# Reshaping a nanobody against CbiX

The target is CbiX, a cobalamin biosynthesis protein from an unclassified Verrucomicrobiota bacterium.

Target sequence, possibly a single domain: MPAKKKTGVLLVTHGSKLKEANWSMFPIVRELRRRLGNDCIAPCFMELGRPDIPTAVQKLICRGCNHLFVHAFFLVPGKHLQNDIPSIVKEALKDHRGVSFEIGDAMFTDPGLTDLVEQRLSHLLAGDNAIG

Starting nanobody, 120 residues: QVQLQESGGGSVQAGGSLRLSCVASGSGVIPVLMDWYRQAPGKQRELVAGIDINGNADYGDFVKGRFTISRDNAKNTVYLQMDSLKPEDTAVYYCAALAVDESGNYDEYWGHGTQVTVSS

Here is the predicted structure of the unmutated complex.
Amino acid sequence: MPAKKKTGVLLVTHGSKLKEANWSMFPIVRELRRRLGNDCIAPCFMELGRPDIPTAVQKLICRGCNHLFVHAFFLVPGKHLQNDIPSIVKEALKDHRGVSFEIGDAMFTDPGLTDLVEQRLSHLLAGDNAIG
Amino acid sequence: QVQLQESGGGSVQAGGSLRLSCVASGSGVIPVLMDWYRQAPGKQRELVAGIDINGNADYGDFVKGRFTISRDNAKNTVYLQMDSLKPEDTAVYYCAALAVDESGNYDEYWGHGTQVTVSS
């Protein structure tokens, strides 16, 4: 094996029929690359956007990644997270025996999600209490 | 094919100002995110500022309000107004874009860079 392990990140969303809505992923990807110091972070879409998951997998492999961490922008661990995404990634890697992957947990289980929602609700409630 | 062309670089004295421009060209291109990066000799390339298609801007911490990024979507052009320039701002400044082509695919594109030199 190479002495250097290189981890790529797949940021997976379902996608939207509205192409401009899919574009909202790009600033997130750029910011994550900057904050984490890792330029091997790629967006992809399950059904309703480009690139699809196999294309993003190939892009990361071409950048020399030999391990893929899959993060899905799904709130709950439904069938897509439990079944569809793992199956699609496994199939995309079938001819790349030296590349492994793992899939992160759904965002719903992260206490940081509650913190984010609280912050937004606090801003809203403070606005309601502001004397007009 | 998407091409990025920087302009507006040059030499100024400390405290001076420069305005960089970058034009994205290519049939059917939509630059969803346009950024300015810089690289000084012996240093890693760093984000100076970025702006998305909706006009939301981000800045590197070292900017401290001295630079302003803006864009003109009709011309596919991004601007970087650099005020209160310091010698440590001396670098090659690169334009970069995440752009969607006619087929709906996106990719990263980079300009060739423009030199900014700030004399003490």

The site on the target is mostly helical, spanning Glu20 to Arg34, and takes in Pro43 on a strand and Arg50 and Pro51 in a loop. Numbering is sequential along each chain and follows no antibody scheme. All structures and outcomes here are computed, with no experiment to confirm them.

## Step 1: D52F

Is D52F likely to reinforce the interaction?

Yes, a large gain is predicted. In CDR2, Asp52 only grazes target Pro27, whereas Phe52 rests against target Trp23, Ser24 and Pro27. The ring probably buries a largely nonpolar patch that suits a carboxylate poorly. The swap is kept.

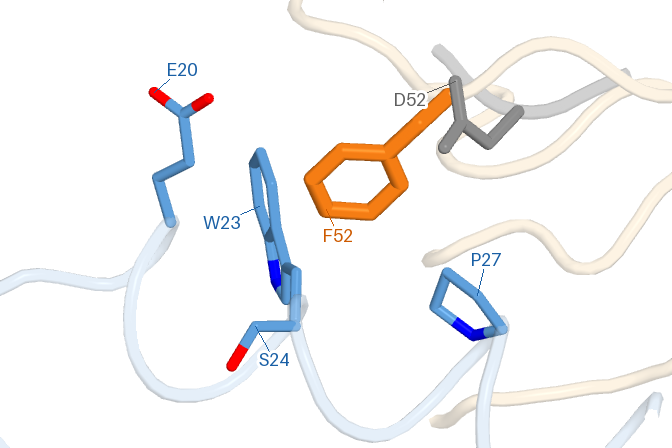
D52F beside target Glu20, Trp23, Ser24 and Pro27, with the old side chain gray, the new one orange and the target's residues blue. Dashes in these pictures mark polar contacts in a single prediction; the text goes by what most predictions agree on, which may be fewer bonds.

## Step 2: Y106Q

Is the Y106Q variant likely to gain or lose affinity?

Probably neither. In CDR3, Tyr106 lies against target Phe26 and Pro51. Gln106 meets target Phe26 and Pro43 and makes a backbone hydrogen bond to Lys59, while binder Leu98 reaches target Arg30. These contacts may offset the missing ring. Tyr106 stays.

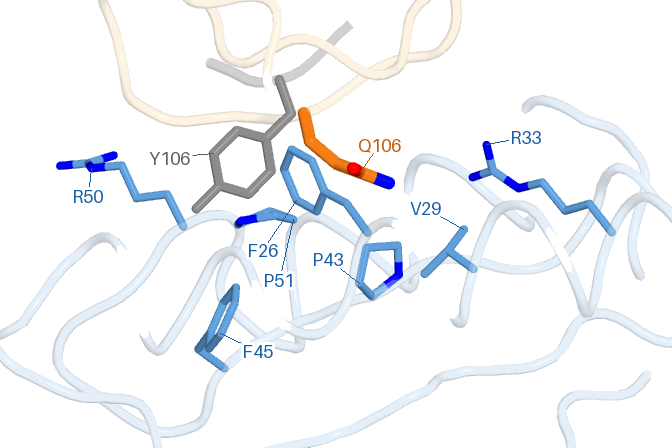
Y106Q with target residues including Phe26, Pro43 and Pro51.

## Step 3: D58F

What is the expected effect of D58F on binding?

Binding is expected to fall sharply. Asp58 in CDR2 forms a salt bridge with target Arg30, despite sitting near the like-charged Glu31. With phenylalanine, the binder cannot be placed reliably, which suggests that the bridge outweighs the repulsion or that the ring fits badly. The swap is dropped.

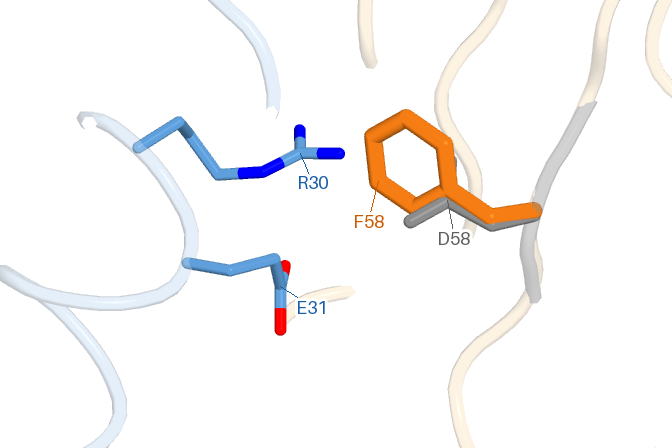
D58F laid onto the earlier design's pose, beside target Arg30 and Glu31.

## Step 4: L98W and Y106W

Are L98W and Y106W together likely to strengthen the interaction?

Yes, it is predicted to strengthen. In CDR3, Leu98 contacts target Phe26, while Trp98 also covers Val29, Arg30, Arg33 and Pro43. Binder Trp106 retains tyrosine's contacts with target Phe26 and Pro51, adds Pro43 and hydrogen-bonds to the Arg50 backbone. Binder Glu108 gains a salt bridge to target Arg63.

The broad rings plausibly bury more surface, though neither swap can be credited alone. Both carry forward.

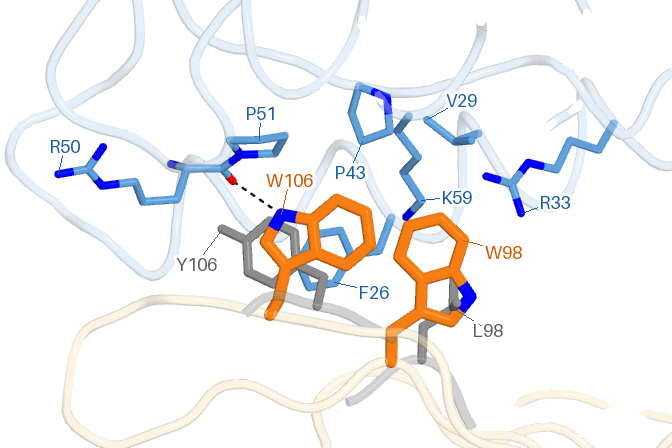
L98W and Y106W with target Phe26, Val29, Arg33, Pro43, Arg50 and Pro51.

## Step 5: W106I and D107L

Is affinity likely to rise or fall with W106I and D107L?

It likely falls. Ile106 touches target Phe26, Arg50 and Pro51 but gives up tryptophan's Pro43 contact and hydrogen bond. Its CDR3 neighbor at 107 has no stable partner before or after, and binder Glu108 loses its bridge to target Arg63. Removing the ring may be the cause, but the swaps are not separated here. Neither is kept.

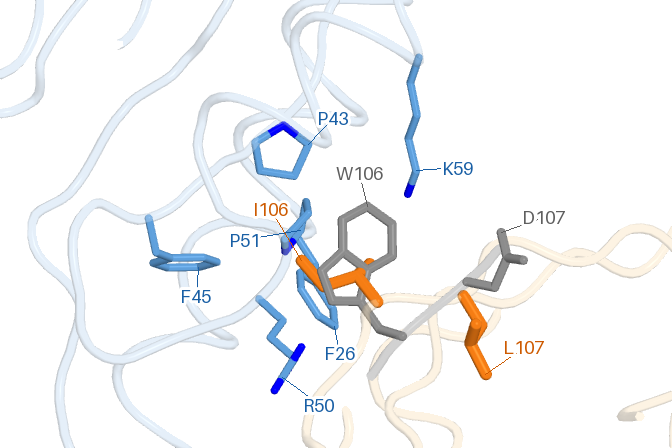
W106I and D107L with target Phe26, Pro43, Arg50, Pro51 and Lys59.

## Step 6: S103G

How is S103G expected to affect binding?

Essentially no change is expected. Ser103 in CDR3 makes no lasting contact, and glycine only brushes target Arg50, so this side chain seems to contribute little. The best design so far retains serine.

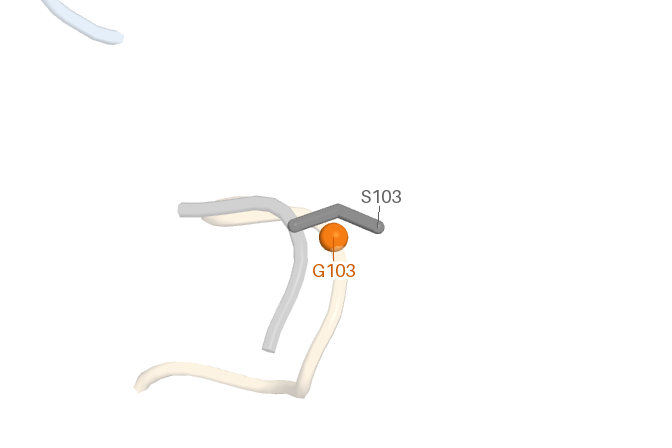
S103G, with no target residue close enough to be drawn.

## Step 7: L33P

Is the interaction likely to be reinforced by L33P?

No, it is likely to be severely undermined. Leu33 in CDR1 nestles against target Phe26, Pro27 and Arg30, and the proline variant has no dependable bound arrangement. Proline lacks leucine's reach and restricts the backbone, so it may both remove packing and distort the loop. Leu33 remains.

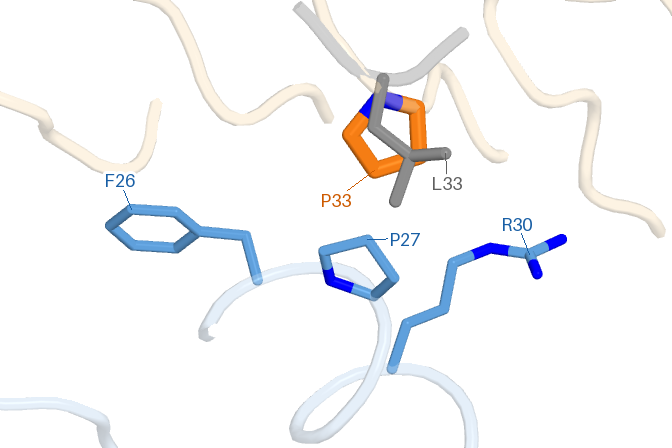
L33P beside target Phe26, Pro27 and Arg30.

## Step 8: D107E

Does D107E stand to gain or lose affinity?

Predicted affinity holds about level. Asp107 in CDR3 has no consistent partner, and the longer glutamate just reaches target Lys59. The charge is unchanged, and so faint a contact probably adds little. Asp107 stays.

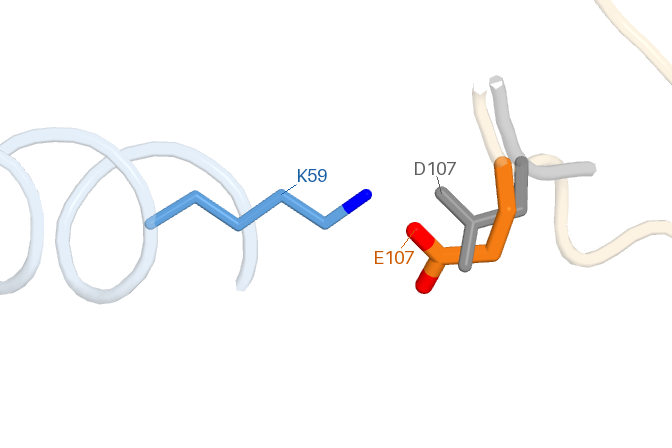
D107E near target Lys59.

## Step 9: E108I

What should E108I do to binding?

It is expected to enhance binding. Glu108 in CDR3 forms salt bridges with target Arg33 and Arg63, whereas Ile108 merely skims Arg33. Elsewhere, binder Phe52 and Ile53 gain contact with target Glu20. The local contacts do not explain the gain, although the binder may settle differently once the bridges are gone. Ile108 joins the best design so far.

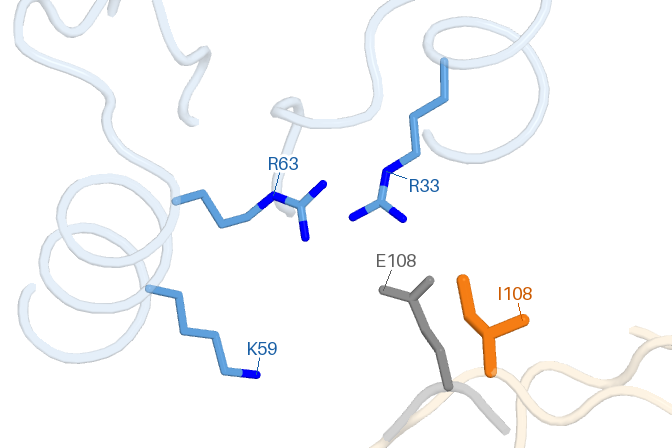
E108I with target Arg33, Lys59 and Arg63.

## Step 10: L33Q

Is L33Q likely to tighten the interaction?

No, it likely weakens it. Where Leu33 sits snugly on target Phe26, Pro27 and Arg30, glutamine makes only glancing contact with Pro27 and Arg30. Binder Phe52 also loses target Glu20. As with proline, the loss of leucine's nonpolar packing is a plausible cause. The swap is discarded.

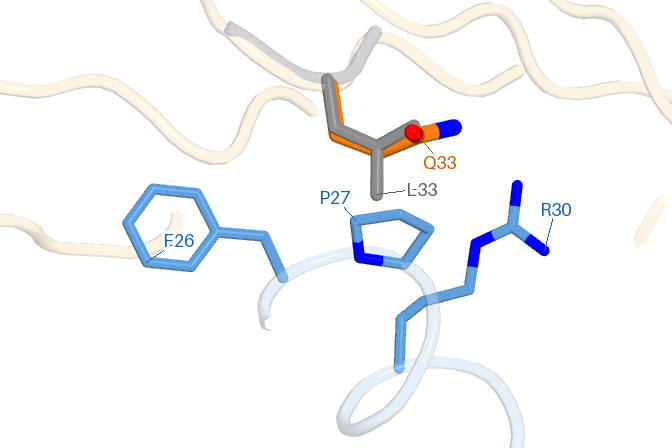
L33Q beside target Phe26, Pro27 and Arg30.

## Step 11: V32F

Is the V32F variant likely to gain or lose affinity?

It is likely to lose a great deal. Val32 in CDR1 tucks against target Trp23 and Phe26, and no convincing complex emerges with phenylalanine. Both side chains are hydrophobic, so the trouble is probably size or shape. Val32 is retained.

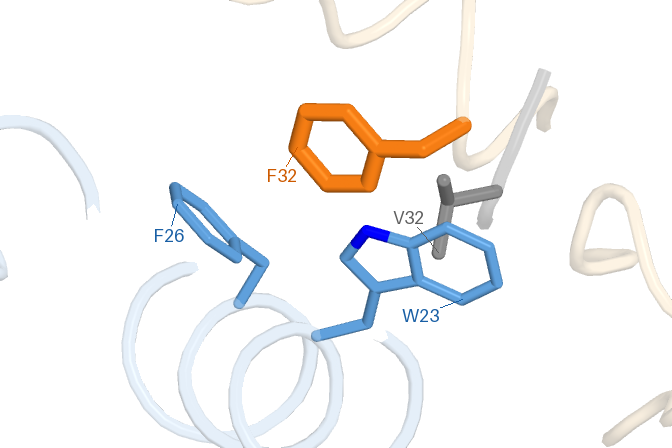
V32F beside target Trp23 and Phe26.

## Step 12: W106M

What effect on binding is expected from W106M?

Binding is expected to diminish. In the best design so far, Trp106 lies on target Phe26 and Pro43. Met106 instead meets target Asn22, Phe26 and Phe45, with a hydrogen bond between its backbone and that of Arg50.

Binder Asp107 gains a salt bridge to target Lys59, but framework Leu47 loses target Arg30, and binder Phe52 loses target Glu20 and Ser24. The flexible chain may let the whole binder shift. Trp106 stays.

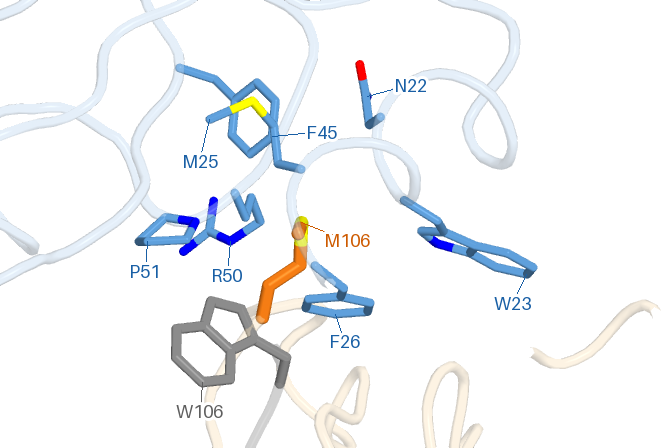
W106M with target residues including Asn22, Phe26, Phe45 and Arg50.

## Step 13: W106F

Is W106F likely to reinforce the interaction?

No, a large loss is predicted. Phe106 keeps tryptophan's contacts with target Phe26 and Pro43 and adds Val29 and Pro51, so local packing does not account for the result. Farther away, binder Leu47 loses target Arg34, and binder Phe52 and Ile53 lose target Glu20. The smaller ring may seat itself at their expense. The swap is dropped.

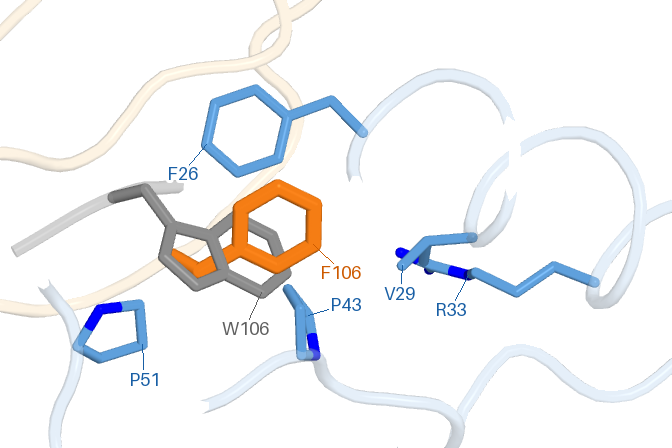
W106F with the old binder laid onto the new pose, beside target Phe26, Val29, Arg33, Pro43 and Pro51.

## Step 14: F52D and W98L

Is affinity likely to rise or fall with F52D and W98L?

It likely falls steeply. Binder Phe52 covers target Glu20, Trp23, Ser24 and Pro27, while binder Trp98 covers target Phe26, Val29, Arg30 and Arg33. Restoring the starting residues leaves no trustworthy placement, presumably because so much packing disappears. This agrees with step 1 but does not isolate the share of Trp98. Both rings remain.

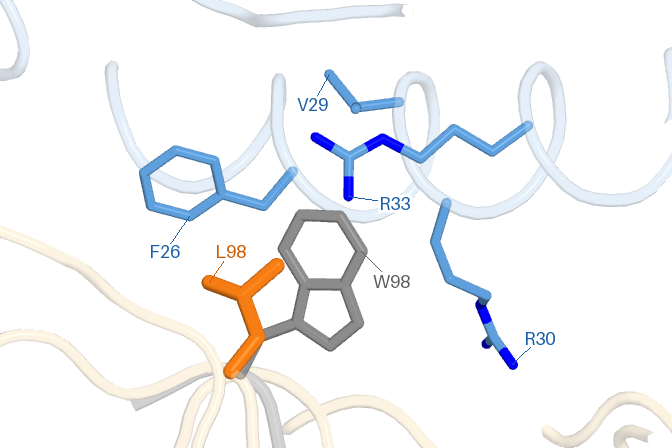
W98L beside target Phe26, Val29, Arg30 and Arg33.

## Step 15: G50Y and N105Y

What are G50Y and N105Y together expected to do to binding?

They are expected to weaken it greatly. Gly50 in CDR2 lightly touches target Arg30, and Asn105 in CDR3 grazes target Arg50. With both tyrosines, the binder's position becomes uncertain. A ring replacing glycine could crowd target Arg30, but either swap might be responsible. Neither is kept.

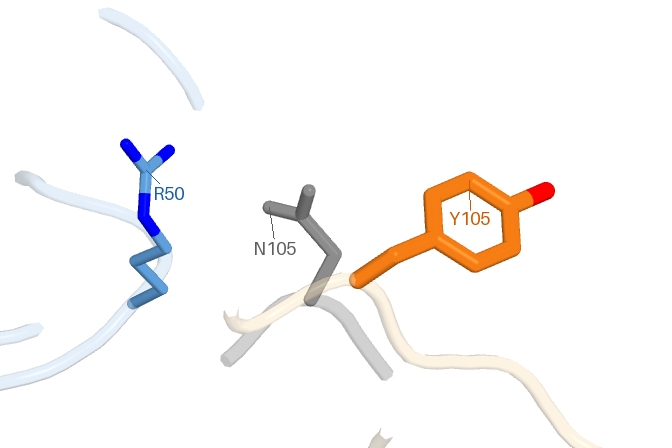
N105Y laid onto the earlier design's pose, near target Arg50.

## The resulting design

The best design overall carries D52F, L98W, Y106W and E108I. It is predicted to bind far better than the starting nanobody, with moderate confidence in the modelled interface.

Final sequence: QVQLQESGGGSVQAGGSLRLSCVASGSGVIPVLMDWYRQAPGKQRELVAGIFINGNADYGDFVKGRFTISRDNAKNTVYLQMDSLKPEDTAVYYCAAWAVDESGNWDIYWGHGTQVTVSS

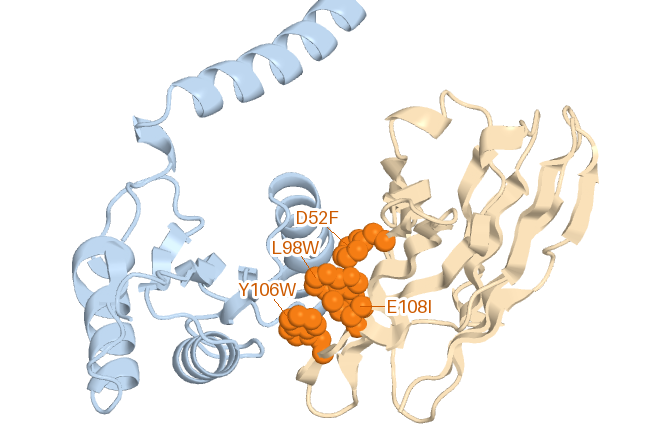
The final complex, with the target pale blue, the binder pale orange and the side chains that differ from the start as orange spheres.

## What this target wants from a binder

The predictions favor broad hydrophobic coverage of target Trp23, Phe26, Pro27 and Pro43. On the binder, that means phenylalanine at 52, the clearest single gain, and tryptophans at 98 and 106. Trp98 is never tested alone, while Trp106 outperforms both methionine and phenylalanine. Compact Val32 and nonpolar Leu33 complete this core, supported by Ile30, Ile53 and Val100.

Around target Arg30, the favored design keeps salt bridges from binder Asp35 and Asp58 and packing from Leu47, though only Asp58 is tested. Charge pairing is not always preferred, since isoleucine fares better than glutamate at binder position 108. Conservative swaps at 103 and 107 make little difference.

The predictions argue against a bulky ring at binder position 32, proline or glutamine at 33, phenylalanine in place of the acid at 58, shrinking Trp106, and adding tyrosines at 50 and 105 together.